# Editing a Nanobody Against a Ribonuclease P Protein

How does a binder grip a surface where positively charged side chains, hydrophobic groups and exposed backbone lie side by side? Each calls for different chemistry, and every polar group buried must give up water. A nanobody meets this problem on the ribonuclease P protein component from a Clostridiales bacterium. All structures and binding effects here are computed, not measured, and may be mistaken.

Target sequence: MRWPFLSSNPFHQTLSGGKWLDKKHRLRKNRDFQYTYKKGRSLGHPLLVIVFRKTRRPETRVGFSINRKFGKAVERNRIKRQLRAITGSRIRQIKQGFDIIFVVRRKAKEASYQDLDIAVYHLLKRGRLLGGREE

Starting nanobody: DVQLVESGGGLVQPGGSLRLSCAASGFTSIVLESGWFRQAPGKEREFIGTIDGSTGEPWYAVSEKGRFTISRDNSKNTLYLQMNSLRPEDTAVYYCARVTFNPGRGVEEYWGQGTLVTVSS

Predicted starting complex, target first:
């Protein structure tokens, strides 16, 4: 039996929005990305690199970074959407108070949704970023 | 101007050891992560392990744990792969790679040209 968070169909992610990656959990500003790269810790995986740092904010914010050489815009948008769905579904499992960036490696282009979800989980675990609570 | 150059490959007998080097030059970017990969003829490129750009803490793919060691020398801007107890199935082109951040260009992934390791009698 496949577990629901590994669906290759992001539409099942309950576009209802309660568990969607809310605005308060989105890392958006270029300067916040730069600061995280400069001050954070990084952990590698064949598909992704996680970069993270503790902040004074109450909420964890998640951002995604994809090089243009990854592929065409359609491909880059698809993988970003998949990662937003994965992290949105897991946001309650993630410790709060961090800025987190997932940098997408070239090999991720061929990865399934399930492979990406597993990679995210393993990186969060290795970074000791699991342990969040329901709100 | 930015280069990753692997060296140290060659012919080695089964059971032998080899140390690969990856010299980096021309980087002005923040190094987020560095790692080693390999590709045998006709196969997909395989991940060996990685090292954190800031702490230098290594992480290895489960299948290669115990025979291979990744280290670096920041003063020489060089990443190393120590390979012990080599087997014929370790025959491959070995590549180093970096993931970096540059304020002007964003995140980038760089690869070396590779160094050939042949394990054969």
């Amino acid at each position: 039996m496949r577990w629901p968070f590994l669906s290759s169909n992001p539409f099942h992610q309950t576009l209802s929005g309660g568990k969607w990656l809310d605005k308060k959990h989105r890392l958006r500003k270029n300067r916040d990305f730069q600061y995280t790269y400069k001050k954070g810790r990084s952990l590698g995986h064949p598909l992704l690199v996680i970069v993270f740092r503790k902040t004074r904010r109450p909420e964890t914010r998640v951002g995604f970074s994809i090089n243009r050489k990854f592929g065409k815009a359609v491909e880059r948008n698809r993988i970003k959407r998949q990662l937003r769905a994965i992290t949105g579904s897991r946001i309650r499992q993630i410790k709060q108070g961090f800025d987190i960036i997932f940098v997408v490696r070239r090999k991720a282009k061929e990865a399934s949704y399930q492979d990406l979800d597993i990679a995210v989980y393993h990186l969060l675990k290795r970074g000791r970023l699991l342990g969040g609570r329901e709100e | 101007d930015v280069q990753l150059v692997e060296s140290g490959g060659g012919l080695v007998q089964p059971g032998g050891s080899l140390r690969l080097s990856c010299a980096a030059s021309g980087f002005t970017s923040i190094v987020l992560e560095s790692g080693w990969f390999r590709q045998a003829p006709g196969k997909e490129r395989e991940f060996i392990g990685t090292i954190d750009g800031s702490t230098g803490e290594p992480w290895y793919a489960v299948s290669e744990k115990g025979r291979f060691t990744i280290s670096r020398d920041n003063s020489k801007n060089t990443l190393y792969l120590q390979m012990n107890s080599l087997r014929p199935e370790d025959t491959a082109v070995y590549y180093c790679a970096r993931v970096t951040f540059n304020p002007g260009r964003g995140v980038e992934e760089y690869w070396g040209q590779g160094t050939l390791v042949t394990v054969s009698s």

Numbering is sequential along each chain, without an antibody scheme. Each candidate is built from the running best and compared with it.

## Glu109Gln

Glu109, in the binder's CDR3 loop, forms a salt bridge with target Arg105 and hydrogen-bonds to the backbone of target Arg106. What does glutamine do here?

Prediction: The edit is strongly deleterious, and no reliable binding mode emerges. Glutamine keeps the shape but drops the charge, which suggests that the salt bridge matters.

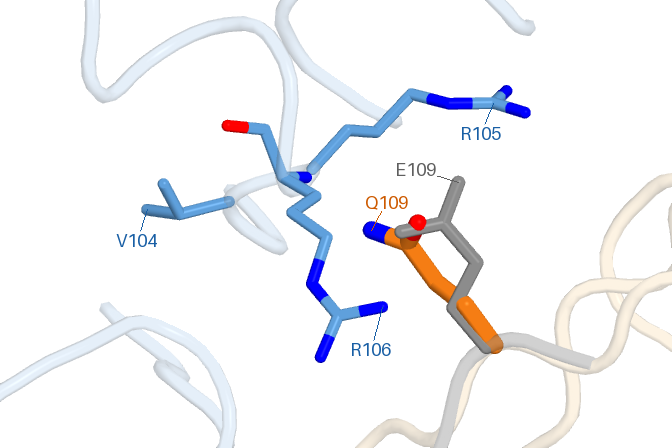
Glu109Gln near target Arg105 and Arg106, with the old side chain gray, the new one orange and target residues blue. Throughout, dashed lines are the polar contacts of just the one model drawn; the text counts only contacts that most of the models share.

## Pro103Asn

Pro103 in CDR3 only grazes target Gln34. How does asparagine compare?

Prediction: The modelled interface improves, and this candidate becomes the running best. Asn103 hydrogen-bonds to Gln34, while binder Val107 gains packing against target Ile66 and Asn67. Both the bond and a resettled loop may contribute.

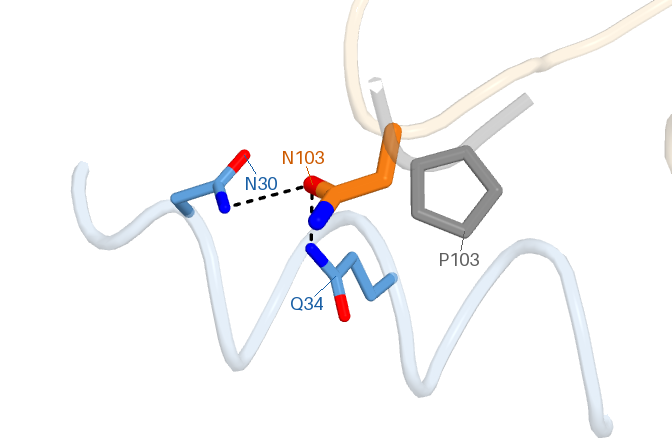
Pro103Asn beside target Asn30 and Gln34.

## Val107Leu

Val107 in CDR3 nestles among target Tyr37, Ser65, Ile66, Asn67 and Val103, its backbone hydrogen-bonded to Asn67. What follows from a change to leucine?

Prediction: The candidate scores far below the running best and has no dependable placement. Leucine is also hydrophobic, but its extra carbon and different branching probably fit this niche poorly.

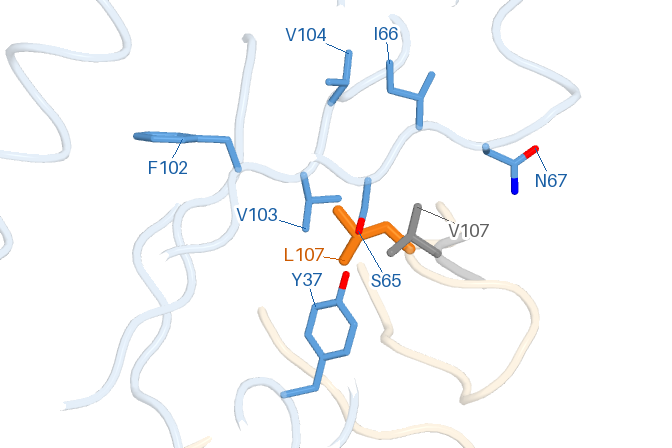
Val107Leu among target Tyr37, Ser65, Asn67 and Val103.

## Ser54Ile

Ser54 in CDR2 lightly brushes target Gly40, Arg41 and Ser42. How does isoleucine fare?

Prediction: Expected affinity is much lower, and the geometry is uncertain. A hydrophobic side chain that branches near its own backbone may crowd this polar edge while offering no hydrogen bond.

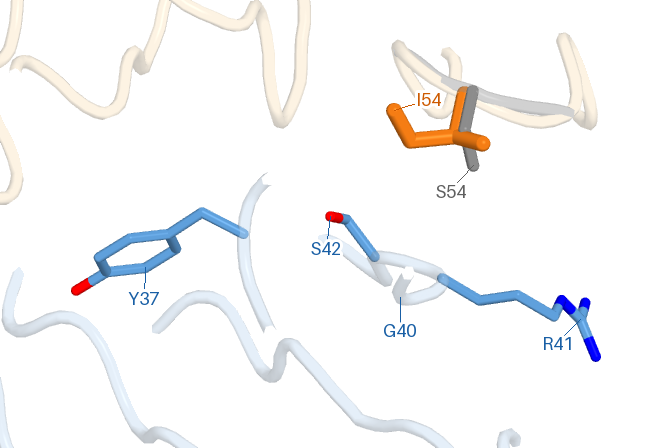
Ser54Ile near target Gly40, Arg41 and Ser42.

## Glu33Asn

Glu33 in CDR1 rests against target Val49 and forms a salt bridge with target Arg105. What is the effect of asparagine?

Prediction: The edit is predicted to destabilize the complex greatly, leaving its contacts unresolved. Asparagine plausibly puts a polar group beside hydrophobic Val49 with no charge pairing to compensate.

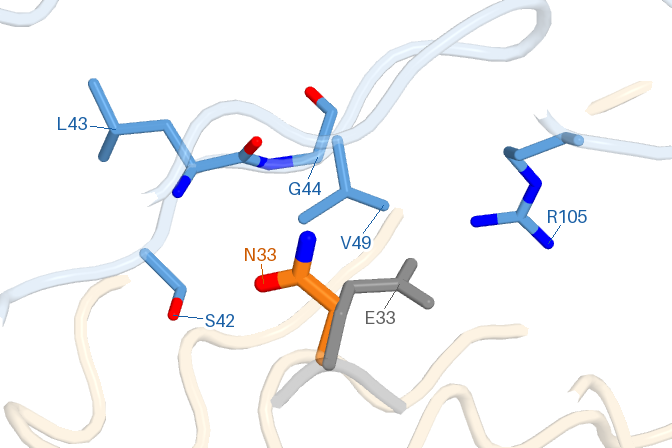
Glu33Asn near target Val49 and Arg105.

## Asn103Gln

Binder Asn103 hydrogen-bonds to target Gln34. What happens with glutamine, one carbon longer?

Prediction: The edit is about neutral, so Asn103 stays. Gln103 keeps the hydrogen bond and also leans on Gln34, suggesting that either amide can reach this partner.

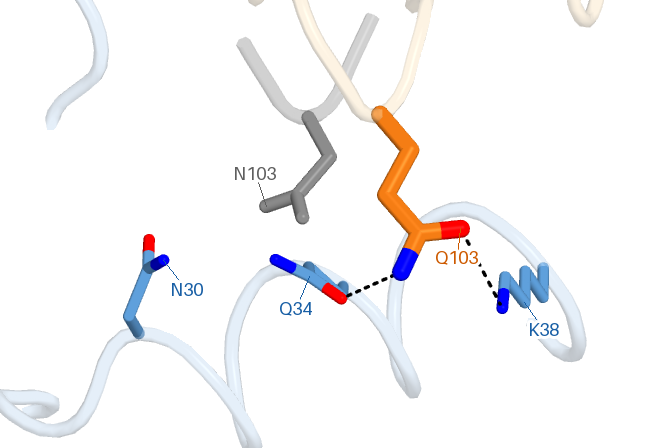
Asn103Gln beside target Gln34 and Lys38.

## Glu57Val

Glu57 in CDR2 makes a salt bridge with target Arg41. Where does a candidate with valine rank?

Prediction: It scores far below the running best, without a settled binding mode. The likely cost is the salt bridge, which a short, uncharged side chain cannot make.

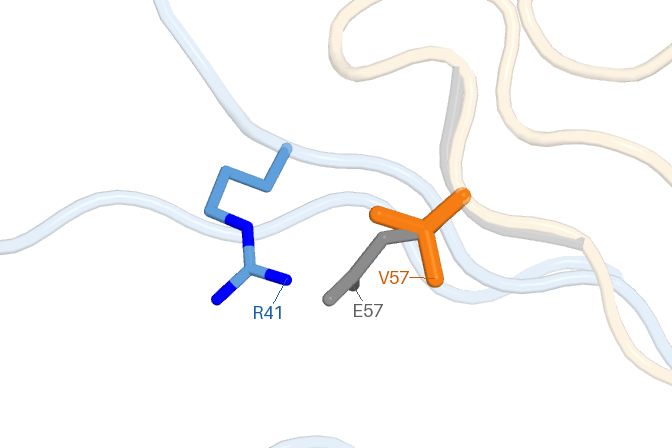
Glu57Val beside target Arg41.

## Glu33Arg

Binder Glu33 touches target Val49 and pairs with target Arg105. What does reversing its charge with arginine do?

Prediction: The modelled interface deteriorates sharply, and no trustworthy arrangement remains. Arginine probably brings too much bulk, along with repulsion from Arg105.

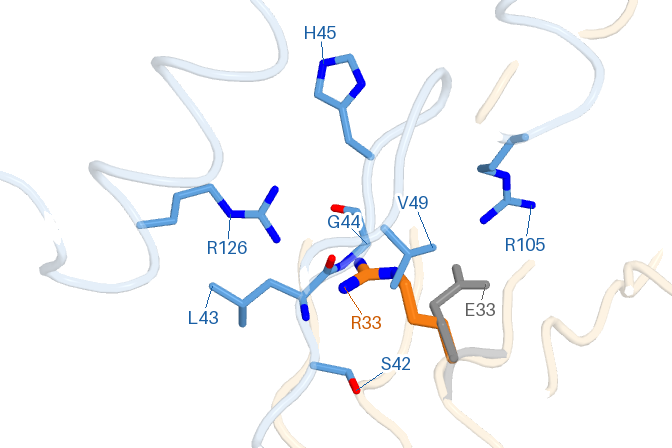
Glu33Arg near target Val49, Arg105 and Arg126.

## Ile30Ser

Ile30 in CDR1 lies against target Tyr37 and Lys38, on a helix. How does serine perform?

Prediction: Computed affinity is far lower, with the nanobody's position in doubt. Small, polar serine presumably cannot cover the tyrosine ring and lysine's hydrocarbon stem as isoleucine does.

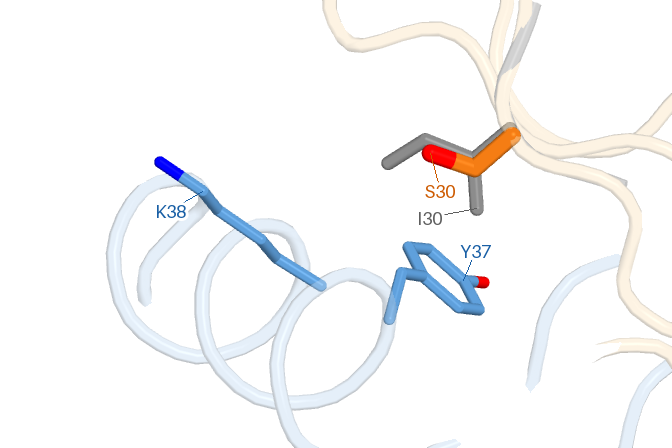
Ile30Ser beside target Tyr37 and Lys38.

## Asn103Gly

Binder Asn103 offers its amide to target Gln34. What if glycine takes its place?

Prediction: This edit is highly deleterious and yields no clear complex. Proline serves here without that hydrogen bond, so glycine's flexibility, which may loosen CDR3, is a likelier cause than the lost bond alone.

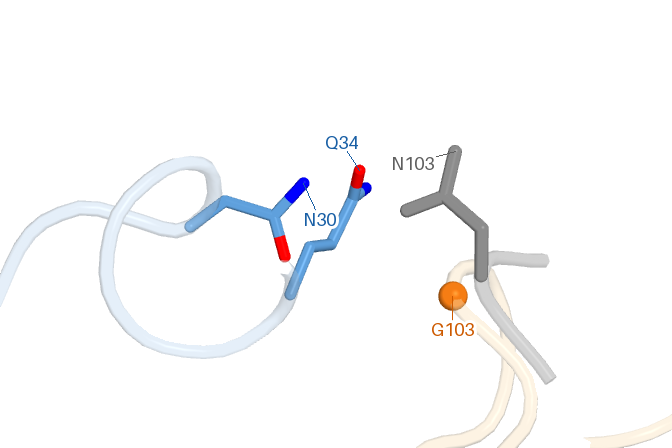
Asn103Gly near target Asn30 and Gln34.

## Phe101Met

Phe101 in CDR3 presses against target Gln34 and Tyr37. How does methionine compare?

Prediction: The candidate scores far below the running best, and its contacts cannot be assigned. A flexible hydrophobic chain seems a poor substitute for a flat ring against this helix.

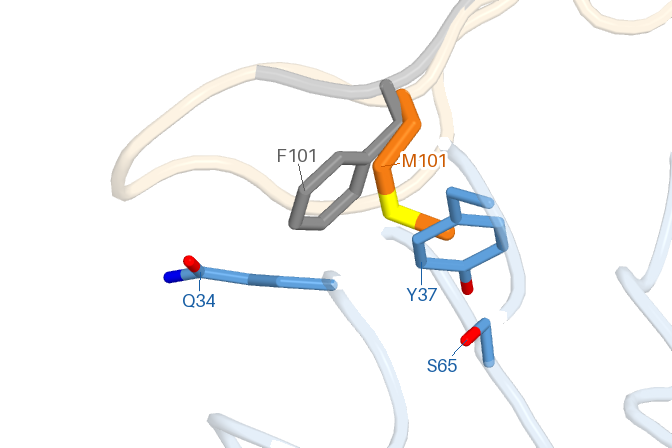
Phe101Met beside target Gln34 and Tyr37.

## Asp52Phe

Asp52 in CDR2 sits against target Ser42, on a strand. What comes of phenylalanine here?

Prediction: The edit is predicted to destabilize the complex severely, and no convincing fit appears. The large ring may lack room, and it cannot accept hydrogen bonds as aspartate can.

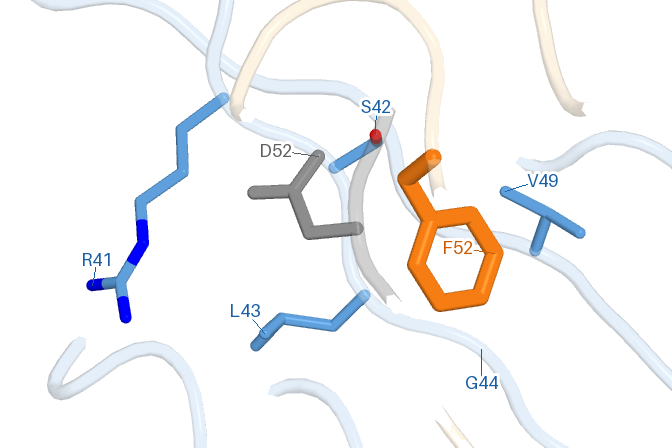
Asp52Phe near target Arg41, Ser42 and Leu43.

## Phe101Asp

The ring of binder Phe101 meets target Gln34 and Tyr37. How does aspartate fare on this positively charged target?

Prediction: Modelled affinity is much lower, with no well-defined orientation. Whatever the target's overall charge, this spot apparently favors broad packing over a small carboxylate that is costly to strip of water.

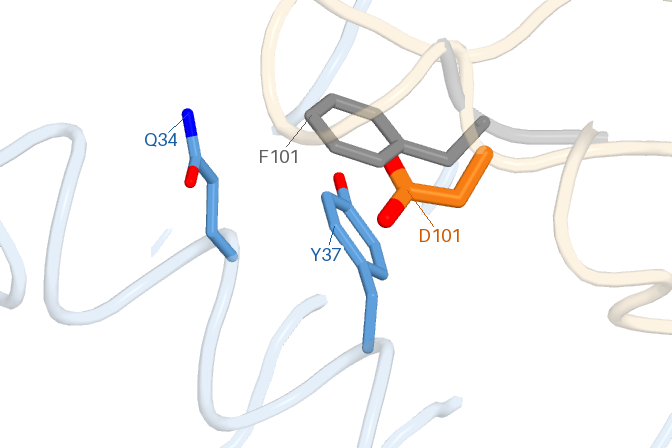
Phe101Asp beside target Gln34 and Tyr37.

## Glu33Val

Binder Glu33 contacts target Val49 and holds its salt bridge to target Arg105. What does valine change?

Prediction: The edit is predicted to stabilize the complex and joins Asn103 in the running best. Val33 fits against target Ser42, Leu43, Gly44 and Val49, and binder Val99 now touches Arg105. The salt bridge goes, as do the hydrogen bonds from binder Leu32's backbone to Ser42 and from binder Asn103 to target Gln34. Compact hydrophobic packing, which neither asparagine nor arginine supplies, appears to outweigh these losses.

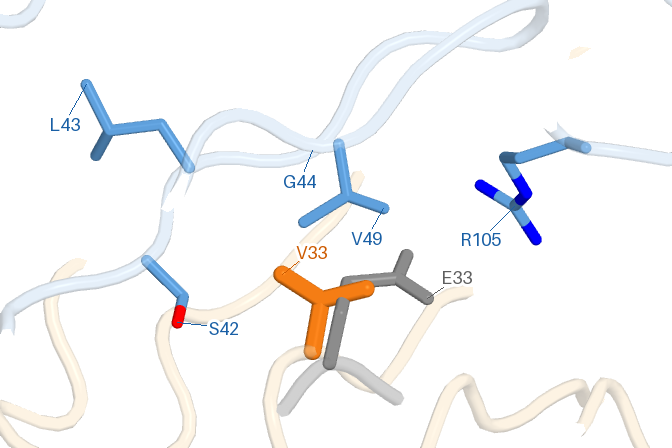
Glu33Val among target Ser42, Leu43, Gly44 and Val49.

## Phe101Tyr

Binder Phe101 still lies on target Gln34 and Tyr37. What difference does tyrosine's hydroxyl make?

Prediction: The candidate scores about level with the running best, which keeps Phe101. Tyrosine touches the same residues, and binder Asn103 regains its hydrogen bond to Gln34. Set beside methionine and aspartate, this points to the aromatic ring as the important feature.

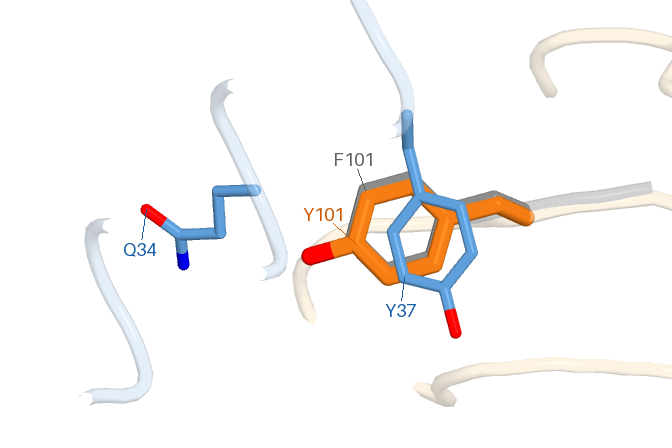
Phe101Tyr beside target Gln34 and Tyr37.

## Leu32Thr

Leu32 in CDR1 tucks against target Tyr37 and Val51. What results from threonine?

Prediction: The modelled interface deteriorates greatly and loses definition. Shorter and more polar, threonine probably leaves this hydrophobic patch underfilled.

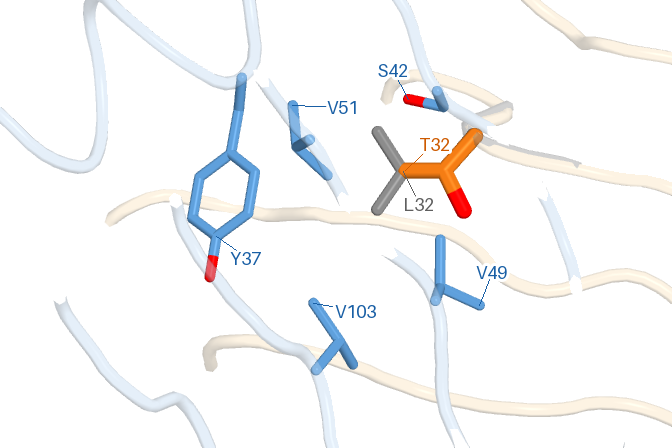
Leu32Thr near target Tyr37 and Val51.

## Leu32Gln

Glutamine reaches farther than threonine. How does it do in place of binder Leu32, against target Tyr37 and Val51?

Prediction: The edit is strongly deleterious, with no credible placement. Reach alone seems insufficient, as an amide is poorly suited to these nonpolar neighbors.

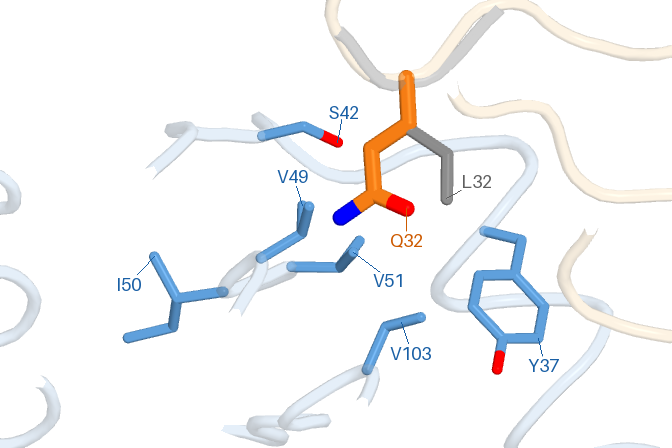
Leu32Gln near target Tyr37, Val49 and Val51.

## Ser54Arg

Binder Ser54 now makes only glancing contact with target Gly40 and Arg41. What does arginine do here?

Prediction: Predicted affinity is higher, and the edit is kept. Arg54 hydrogen-bonds to the backbone of target Lys39 and Gly40 and lies along Lys39. Binder Leu32 recovers its backbone hydrogen bond to target Ser42, and binder Thr50 gains a bond to the backbone of target Gly44. Unlike isoleucine, arginine can reach out and donate hydrogen bonds, which may offset the nearby positive charges.

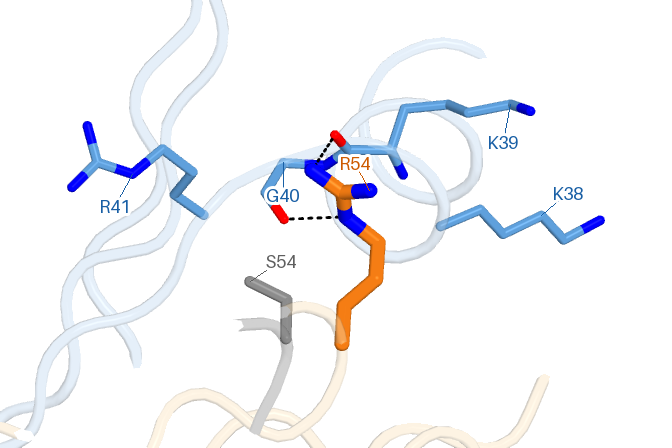
Ser54Arg beside target Lys39, Gly40 and Arg41.

## Pro103Asn + Glu33Val + Ser54Arg

The best design overall carries these three edits and scores far above the start, with a confidently modelled interface.

Final nanobody: DVQLVESGGGLVQPGGSLRLSCAASGFTSIVLVSGWFRQAPGKEREFIGTIDGRTGEPWYAVSEKGRFTISRDNSKNTLYLQMNSLRPEDTAVYYCARVTFNNGRGVEEYWGQGTLVTVSS

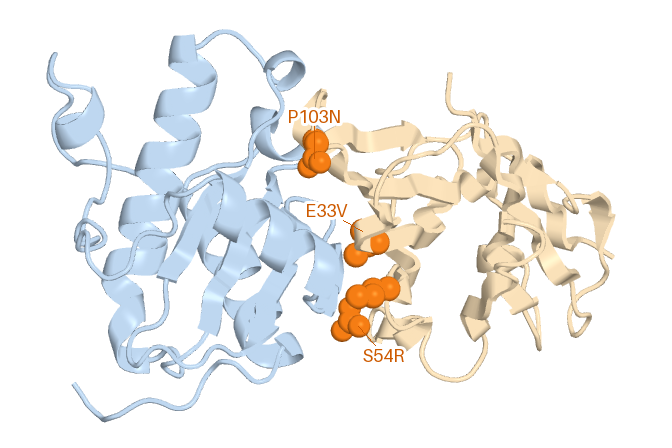
The whole final complex, with the target pale blue, the binder pale orange and the side chains that differ from the start as orange spheres.

## What this target wants from a binder

The predictions favor well-fitted nonpolar side chains on and around target Tyr37: isoleucine at binder position 30, leucine at 32, an aromatic ring at 101 and valine at 107. At 33, valine against the target's strands is preferred even to a salt bridge.

Around this core, they favor binder Glu57 and Glu109 opposite target Arg41 and Arg105, arginine at 54 to reach the target's backbone, a small polar residue such as aspartate at 52, and an amide at 103, although its hydrogen bond comes and goes.

They disfavor uncharged replacements at 57 and 109, polar ones at 30 and 32, loss of the ring at 101, extra bulk at 52 and 107, asparagine or arginine at 33, isoleucine at 54 and glycine at 103.